# Reading an antibody interface on TonB

Our target is the energy transducer TonB from Achromobacter pestifer: MAYAGQVKARIETALSTLDDTVTQRLRAAEPQAGAAQSWVARVWVDRHGTLSGLELDEQAGSAVERELRALLVGMPIGESPPEKLRLPIIMRLDWTEAPPPGNAEGTPPVVPH

Our starting binder is an antibody Fv: VH: QVQLVQSGAEVKKPGSSVKVSCKASGGSVRYLQISWVRQAPGQGLEWMGWINPIFNHANYAQKFQGRVIITADESSNTAYMELNSLKSEDTAVYYCAKFAFDDDPKKSGVESITLDIWGQGTMVTVSS VL: DIVLTQTPLSLPVSLGDQASISCRSSQSLSDEYGDILMHWYLQKPGQSPKLLIYKTSNRESGVPDRFSGSGSGTDFTLKISRVEAEDLGVYFCSQYDEDQQITFGAGTKLELK

The two are predicted to dock like this:
Amino acid sequence: MAYAGQVKARIETALSTLDDTVTQRLRAAEPQAGAAQSWVARVWVDRHGTLSGLELDEQAGSAVERELRALLVGMPIGESPPEKLRLPIIMRLDWTEAPPPGNAEGTPPVVPH
Amino acid sequence: QVQLVQSGAEVKKPGSSVKVSCKASGGSVRYLQISWVRQAPGQGLEWMGWINPIFNHANYAQKFQGRVIITADESSNTAYMELNSLKSEDTAVYYCAKFAFDDDPKKSGVESITLDIWGQGTMVTVSS
Amino acid sequence: DIVLTQTPLSLPVSLGDQASISCRSSQSLSDEYGDILMHWYLQKPGQSPKLLIYKTSNRESGVPDRFSGSGSGTDFTLKISRVEAEDLGVYFCSQYDEDQQITFGAGTKLELK
């Protein structure tokens, strides 16, 4: 629905703006090597429209889940949820790291496995 | 280890405002969720709100909604609590405290959040 | 809001006594996974509060094993098997709920008789 898409977009925007230190920790915590940064997530939002909980599937590993919980709990969505919203909201979260700065036009792109 | 050091005691008149600071060391305030708790003389603990500095977004206790402003400033590594329209019943020690998330990754729909590191407290006296 | 009711409000003891402090919540504190989200803090005279017990029965690092927590549903207990002078102060039960609100009990003052 529209609200669930708003929640997903807000989370993915937050993930795309992580600093290098957090980005490296999330990459190192991936249980499988490669560029597959896609998680199935269960997301809770409180009645005021603030992210209150997050759970990832077992594929993500406990370290990634813990990092994302600590980062994202307290993130405002922007609108309050509909009165009858079913929680948790189940979604797929995709994370794409920005290309390195500098002379990037001549650098081969990073491709997923 | 993270430490939280608060600003000194303040004496205020009714109707004025107070802004208490909470400086972090041993870590960046950007990655600390900071809660504010007060304690009137001889009374218990009363939670006021918390902030996630990454989003500059605070959650407030309903009692304080509209009167309290909680902020964080990464450049000074400091969190702040501002309480407006002071009354004599606002006389209290004000604490900042850091969230701790459960390190054991048990699945839960409700976070297991505690306050593991506390500042030393700031006495605010509102005299009529 | 969840209300936490502590009893007794004052508990005079002799050193070496066993002490028992009760906290009753207005709502069950169990989550869907069976975690029980009651926490205990100790505030010694002239000091800031310190976390003592988290999730009903888990001792924070450095907390002696004479402290034990138990409970389920709405009824929770903190016990001290042999009170020492360093245990004197005010004990608070606490919870964090799904609307990201924290509440505290009124406190139990453990003091020498």
């Amino acid at each position: 629905m529209a609200y669930a898409g708003q929640v997903k977009a807000r989370i993915e925007t937050a993930l795309s703006t992580l600093d290098d230190t957090v980005t490296q920790r999330l990459r190192a915590a991936e249980p499988q090597a490669g560029a597959a940064q896609s998680w199935v997530a269960r997301v809770w939002v409180d009645r005021h429209g603030t992210l209150s909980g997050l759970e990832l599937d077992e594929q993500a590993g406990s370290a990634v889940e813990r990092e994302l919980r600590a980062l994202l709990v307290g993130m405002p969505i922007g609108e309050s949820p509909p009165e009858k919203l079913r929680l948790p909201i189940i979604m797929r979260l995709d994370w794409t790291e920005a290309p390195p700065p500098g002379n990037a036009e001549g650098t081969p792109p990073v491709v997923p496995h | 280890q993270v430490q939280l050091v608060q600003s000194g005691a303040e004496v205020k008149k009714p109707g004025s405002s107070v802004k208490v600071s909470c400086k972090a060391s041993g870590g960046s305030v950007r990655y600390l969720q900071i809660s504010w708790v007060r304690q009137a003389p001889g009374q218990g603990l009363e939670w006021m709100g918390w902030i996630n500095p990454i989003f500059n977004h605070a959650n407030y206790a309903q009692k304080f909604q509209g009167r309290v402003i909680i902020t964080a400033d990464e450049s000074s590594n400091t969190a702040y609590m501002e309480l407006n329209s002071l009354k004599s019943e606002d006389t209290a020690v004000y604490y900042c405290a850091k969230f701790a998330f459960d390190d054991d990754p048990k699945k839960s729909g409700v976070e297991s959040i505690t306050l593991d590191i506390w500042g030393q407290g700031t006495m605010v006296t509102v005299s009529s | 809001d969840i209300v936490l009711t502590q009893t007794p409000l004052s508990l005079p003891v002799s050193l070496g006594d066993q002490a028992s402090i009760s906290c009753r919540s207005s709502q069950s504190l169990s989550d869907e996974y069976g975690d029980i989200l009651m926490h205990w803090y100790l505030q010694k005279p002239g000091q800031s509060p310190k976390l003592l017990i988290y999730k009903t029965s888990n001792r924070e690092s450095g907390v002696p094993d004479r402290f034990s927590g138990s409970g389920s549903g709405t009824d929770f207990t903190l016990k001290i098997s042999r009170v020492e002078a360093e245990d004197l102060g005010v004990y608070f039960c606490s919870q964090y709920d799904e609307d990201q609100q924290i509440t505290f009990g009124a406190g139990t003052k453990l003091e020498l008789k």

The site has a helical side, including Ala14, Val22 and Arg69 to Leu72, followed by a loop from Val73 to Pro76. Beside it lie strands carrying Trp44, Asp46 and Thr50 to Glu55. Target residues have no prefix, while H: and L: mark the antibody's heavy and light chains, each numbered sequentially.

Every structure and effect here comes from computational prediction of the interface, and nothing is measured. We compare each mutant with the reference, the best design so far.

## The heavy chain around Leu71 to Pro76

In the presence of H:F55S and H:D103E, predicted binding appears greatly diminished. H:Phe55, in CDR-H2, packs against Ala14, Leu72, Met75 and Pro76, whereas H:Asp103 only grazes Arg66. The mutant has no reliable pose. A small, polar serine probably cannot cover that greasy patch, though the pair doesn't isolate the cause.

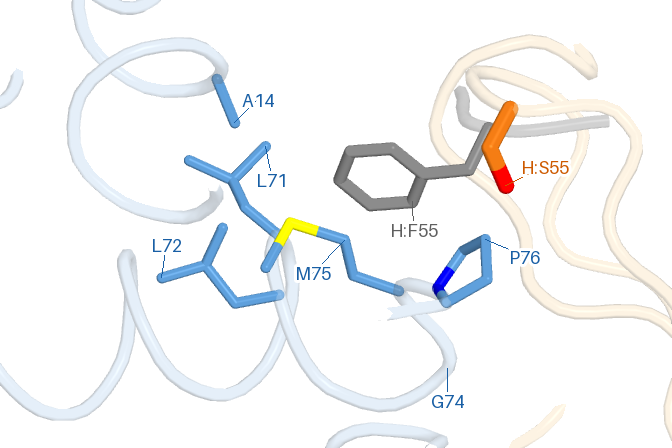
H:F55S, overlaid on the earlier pose near Ala14, Leu72, Met75 and Pro76, with the old side chain gray, the new one orange and the target blue. Here and below, any dashes link polar atoms that lie close in one sampled model; a bond that most other predictions lack is treated as absent in the text.

When you put H:I54R into the binder, predicted affinity falls sharply. The isoleucine rests on Leu71, and with arginine the model cannot settle on a pose. Perhaps these surroundings accommodate a long, charged side chain poorly.

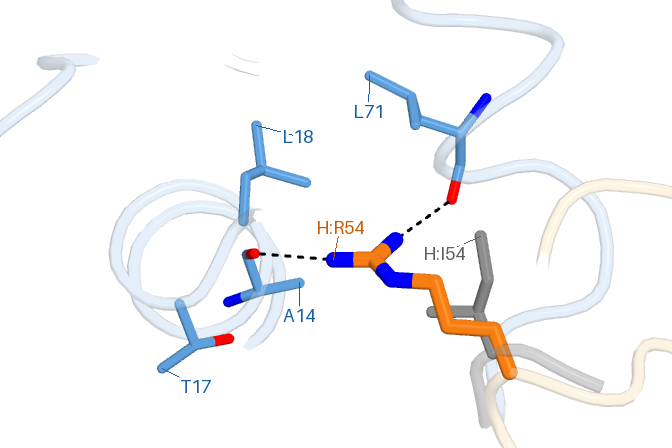
H:I54R beside Ala14, Thr17, Leu18 and Leu71.

Due to H:R30L and H:W50R, the modelled interaction is badly undermined. H:Arg30 hardly reaches Asp19, but H:Trp50 lies against Val73 and Gly74. With no dependable pose, we can only suspect the exchange of a broad ring for a charge against a nonpolar surface.

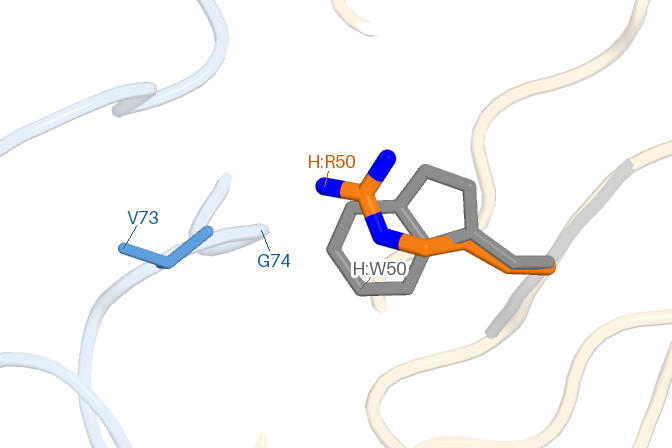
H:W50R, overlaid on the earlier pose near Val73 and Gly74.

## The CDR3 loops and their neighbours

The predicted grip of the L:Q100L mutant neither tightens nor loosens. The glutamine, in CDR-L3, hydrogen-bonds to Asp46 and the backbone of Thr50 and Leu51. Leucine gives up those bonds, keeps the packing on Ser52 and adds packing on Thr50, while H:Tyr31 loses Leu71. Packing may compensate for polar bonds here. We keep the reference.

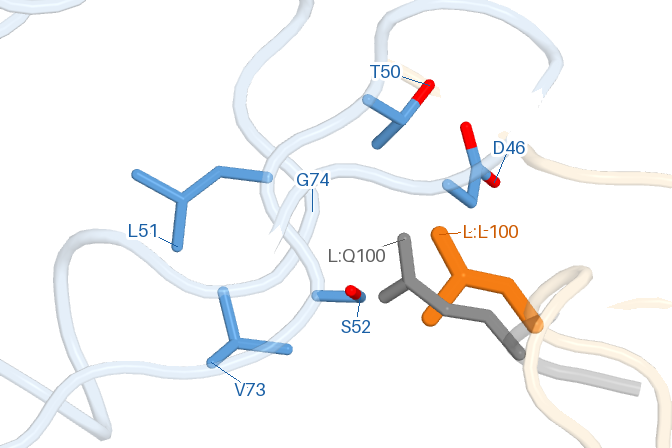
L:Q100L beside Asp46, Thr50, Leu51 and Ser52.

For H:F101S, computed affinity is far below the reference. This CDR-H3 phenylalanine covers Ala70 and Val73, and the serine mutant yields no convincing pose. The likely lesson is that these small hydrophobic residues need a substantial nonpolar partner.

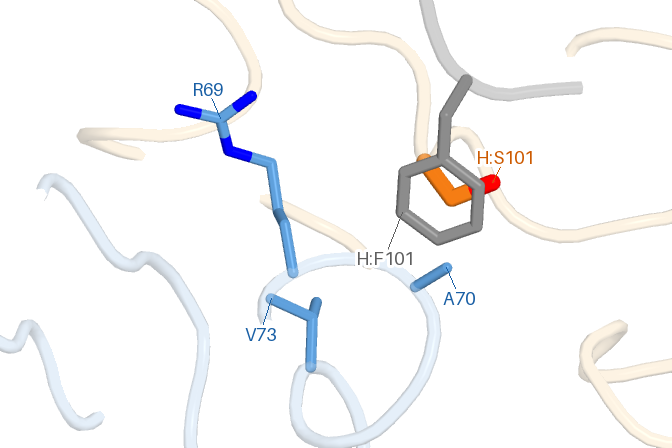
H:F101S beside Arg69, Ala70 and Val73.

In the presence of H:N52W and L:Y96L, predicted binding appears much weaker. H:Asn52, in CDR-H2, hydrogen-bonds to the backbone of Leu71 and Val73 and sits against Gly74; L:Tyr96 just brushes Val73. The pose becomes uncertain. A rigid indole may be unable to reproduce those bonds, but the tyrosine's loss could contribute too.

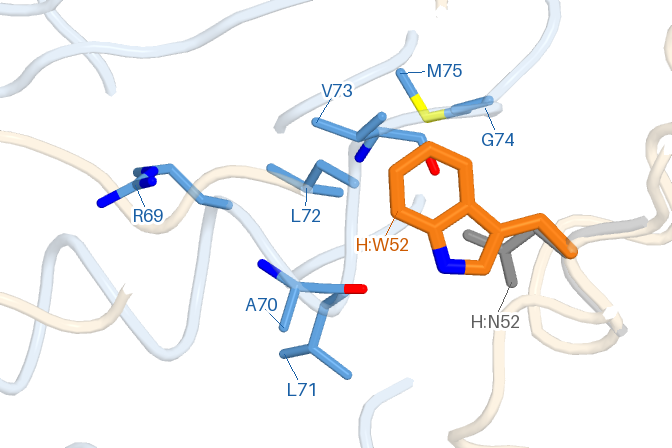
H:N52W, overlaid on the earlier pose near Leu71, Val73 and Gly74.

When you put in H:F55P, predicted affinity drops steeply, again without a trustworthy pose. Proline is nonpolar, but it is short and constrains the backbone. As with serine, we infer that it cannot replace the phenyl ring across Leu72, Met75 and Pro76.

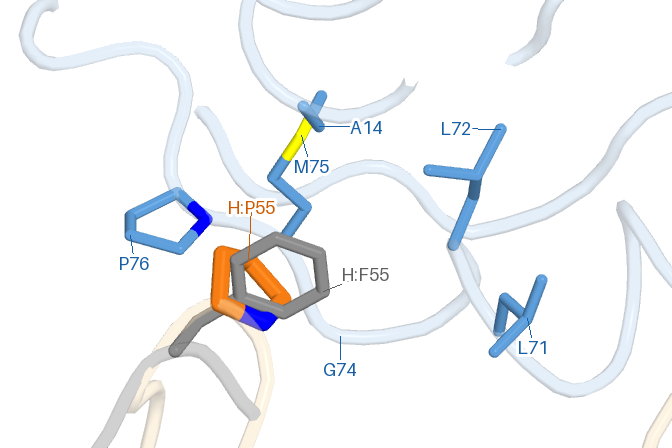
H:F55P, overlaid on the earlier pose near Ala14, Leu72, Met75 and Pro76.

## CDR-H3 along the strands

Due to H:K107G, H:G109P and H:E111P, the modelled interaction is reinforced. Two salt bridges disappear, H:Lys107 to Glu55 and H:Glu111 to Arg69. Glycine 107 makes no lasting contact, while H:Pro111 keeps the packing on Arg69 and Val73.

Now consider position 109, where glycine scarcely met Trp44. H:Pro109 packs on Trp44 and Glu55, and its backbone hydrogen-bonds to Arg69 and to the backbone of Leu54. H:Val110 also comes onto Trp44. The prolines may stiffen the loop into a complementary shape, though we can't divide the credit. All three mutations enter the reference.

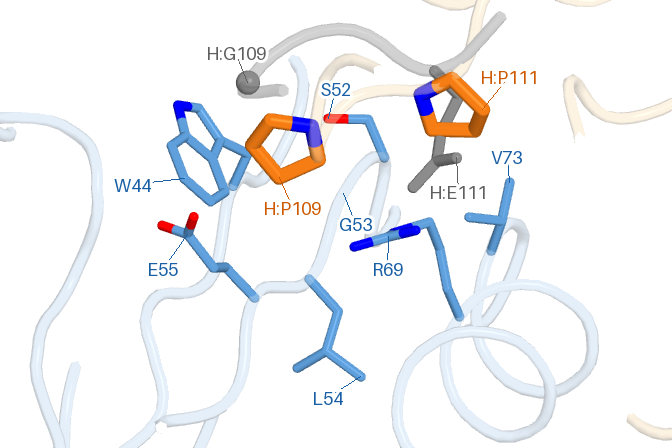
H:G109P and H:E111P beside Trp44, Leu54, Glu55, Arg69 and Val73.

With H:D103E and H:V110T, the predicted grip stays about the same. Glutamate skims Arg66 just as aspartate did, and threonine, branched like valine, still packs on Trp44. We carry neither forward, but this tolerance points toward H:F55S as the problem in our first mutant.

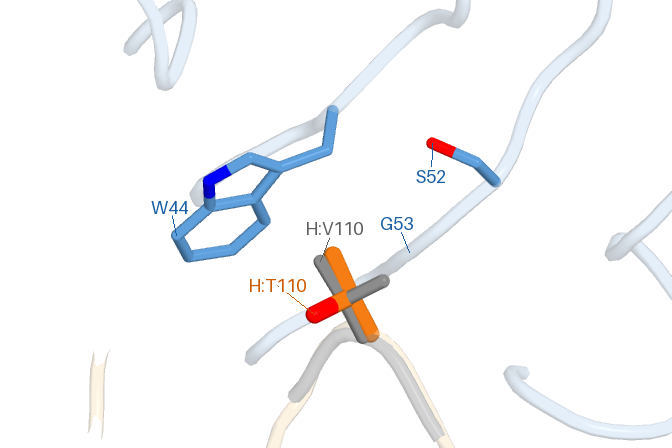
H:V110T beside Trp44, Ser52 and Gly53.

For H:Y31Q, H:D103G and H:P109D, computed affinity is greatly reduced, and no clear pose emerges. H:Asp103 is marginal, but H:Tyr31, in CDR-H1, bonds to Asp19 and packs on Val22 and Leu71. Glutamine lacks that ring, and aspartate at 109 replaces proline's packing surface with a negative charge near Glu55. Either could be costly.

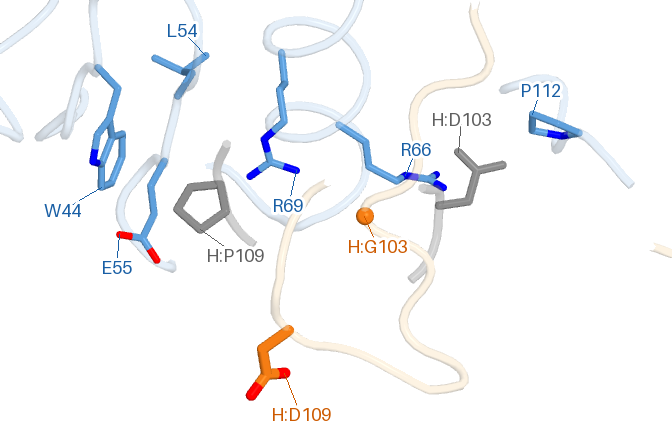
H:P109D and H:D103G, overlaid on the earlier pose near Trp44, Leu54, Glu55, Arg66 and Arg69.

## The helix end and the heavy-chain loops

In the presence of H:Q33F and H:N52R, predicted binding appears enhanced. H:Gln33 gives up its hydrogen bond to the Ala70 backbone, and phenylalanine only brushes Val73. H:Arg52 takes over that bond while keeping those to Leu71 and Val73. A helix end exposes backbone carbonyls, which plausibly suit a flexible side chain with several donors.

Elsewhere, H:Phe55 gains Gly74 and L:Tyr33 bonds to Trp44, while H:Trp50 and H:Ile54 lose packing. We can't credit either mutation alone, and the pair becomes part of the reference.

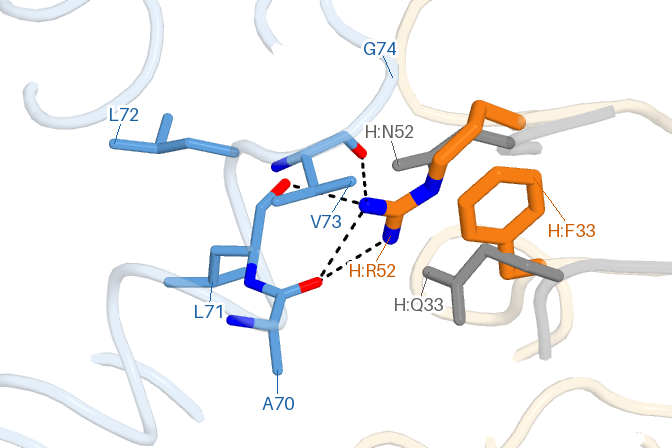
H:N52R and H:Q33F beside Ala70, Leu71, Val73 and Gly74.

When you put in H:F99A, predicted affinity rises. Neither residue holds a steady contact with the target, so direct contacts don't explain it. Removing bulk at the base of CDR-H3 may let other loops settle: H:His57 and L:Gln100 bond to Thr50, and L:Asp99 packs on Arg47, although L:Tyr33 loses its bond to Trp44. This is our new reference.

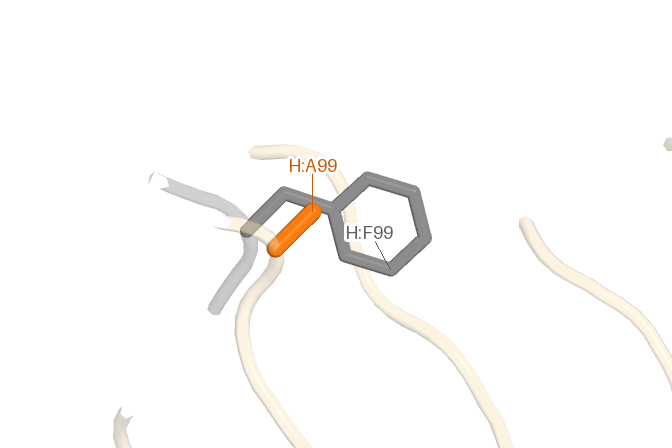
H:F99A, with no target residue close enough to draw.

## The edges, at Asp19 and Arg47

With H:R30K, the modelled interaction is essentially undisturbed. Arginine has no persistent contact here, and lysine forms a salt bridge with Asp19. An exposed ion pair may barely repay the cost of shedding water. The reference stands.

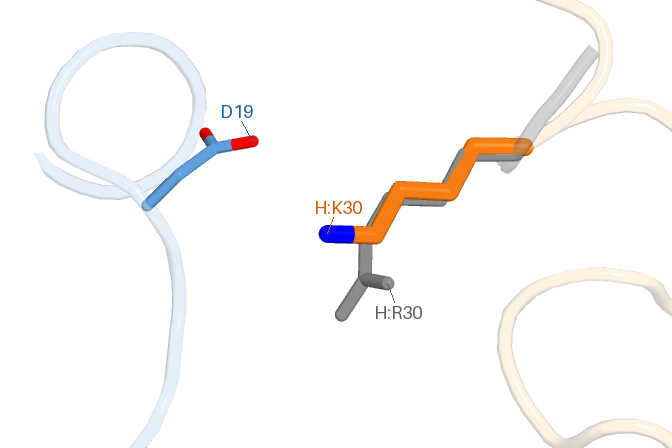
H:R30K beside Asp19.

The predicted grip of the mutant combining H:R30K, H:I54R and H:T114S is little changed. Lysine again pairs with Asp19, and position 114 stays out of steady contact. H:Arg54 packs on Ala14 and bonds to the backbone of Ala14 and Leu71, where isoleucine now only grazes Leu71. Against that, H:Phe55 loses Leu72 and Gly74, and H:Pro109 loses Glu55.

Recall how much H:I54R cost earlier: its effect seems to depend on the surrounding sequence. We keep none of these mutations.

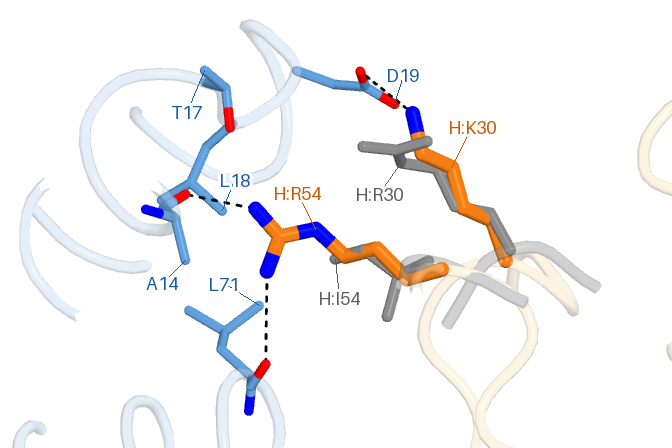
H:I54R and H:R30K beside Ala14, Asp19 and Leu71.

For H:Y31E, H:H57L and L:D99V, computed affinity falls far below the reference, leaving no credible pose. Glutamate removes the ring from Val22 and Leu71 and may repel Asp19. Leucine cannot make H:His57's bond to Thr50, and valine cannot form L:Asp99's salt bridge with Arg47. Any of these could contribute.

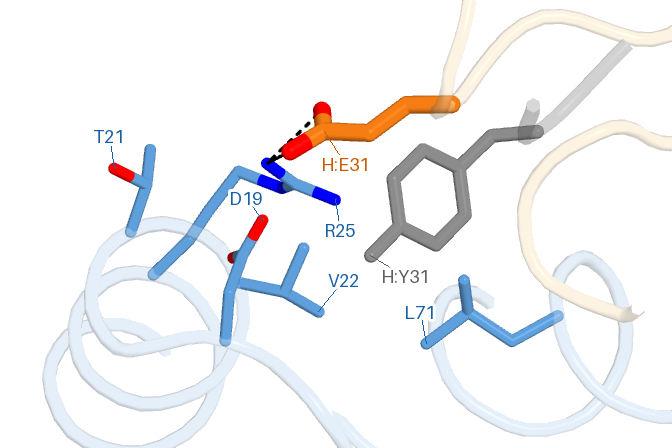
H:Y31E, overlaid on the earlier pose near Asp19, Val22 and Leu71.

In the presence of L:Y33F and L:D99E, predicted binding appears unaffected. Phenylalanine packs on Trp44, which tyrosine hardly touched. Glutamate keeps the Arg47 salt bridge but loses the packing on Arg47 and His48, and L:Gln100 loses its Thr50 bond. Gains and losses seem to cancel, so the reference remains.

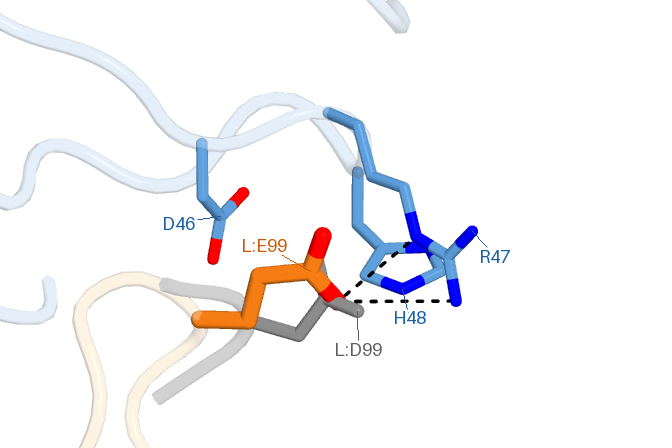
L:D99E beside Asp46, Arg47 and His48.

## What this target wants

The best design carries H:Q33F, H:N52R, H:F99A, H:K107G, H:G109P and H:E111P. It has a confidently modelled interface and is predicted to bind far better than the start: VH: QVQLVQSGAEVKKPGSSVKVSCKASGGSVRYLFISWVRQAPGQGLEWMGWIRPIFNHANYAQKFQGRVIITADESSNTAYMELNSLKSEDTAVYYCAKAAFDDDPKGSPVPSITLDIWGQGTMVTVSS VL: DIVLTQTPLSLPVSLGDQASISCRSSQSLSDEYGDILMHWYLQKPGQSPKLLIYKTSNRESGVPDRFSGSGSGTDFTLKISRVEAEDLGVYFCSQYDEDQQITFGAGTKLELK

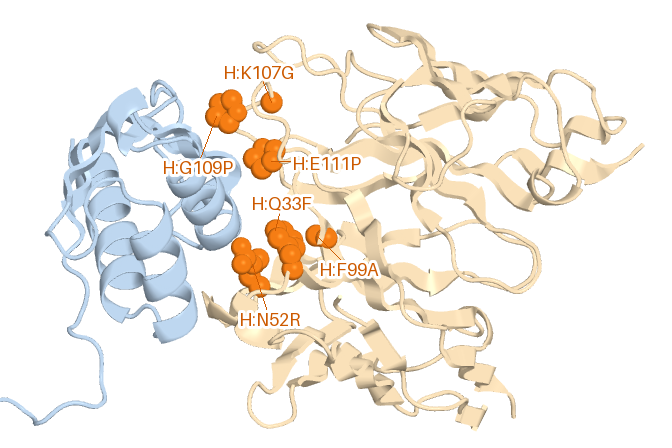
The final complex, with the target pale blue, the binder pale orange and side chains that differ from the start as orange spheres.

The predictions favor aromatic cover for the hydrophobic patches: H:Phe55 on Leu72 to Pro76, H:Phe101 on Ala70 and Val73 and, on evidence from combined mutants, H:Tyr31 on Val22 and Leu71 and H:Trp50 on Gly74. At the helix end, they favor hydrogen-bond donors for the backbone, as H:Arg52 supplies alongside H:Phe33. In CDR-H3, they favor prolines at H:109 and H:111 around a branched residue on Trp44, with glycine at H:107 and a small side chain at H:99.

The edges look more forgiving. Either acid at L:99 pairs with Arg47, L:100 accepts glutamine or leucine, and an extra salt bridge to Asp19 adds little. The predictions argue against replacing the contacting heavy-chain aromatics with small or charged residues, against tryptophan at H:52 or aspartate at H:109, though both came with other mutations, and against assuming that arginine at H:54 behaves alike in every design.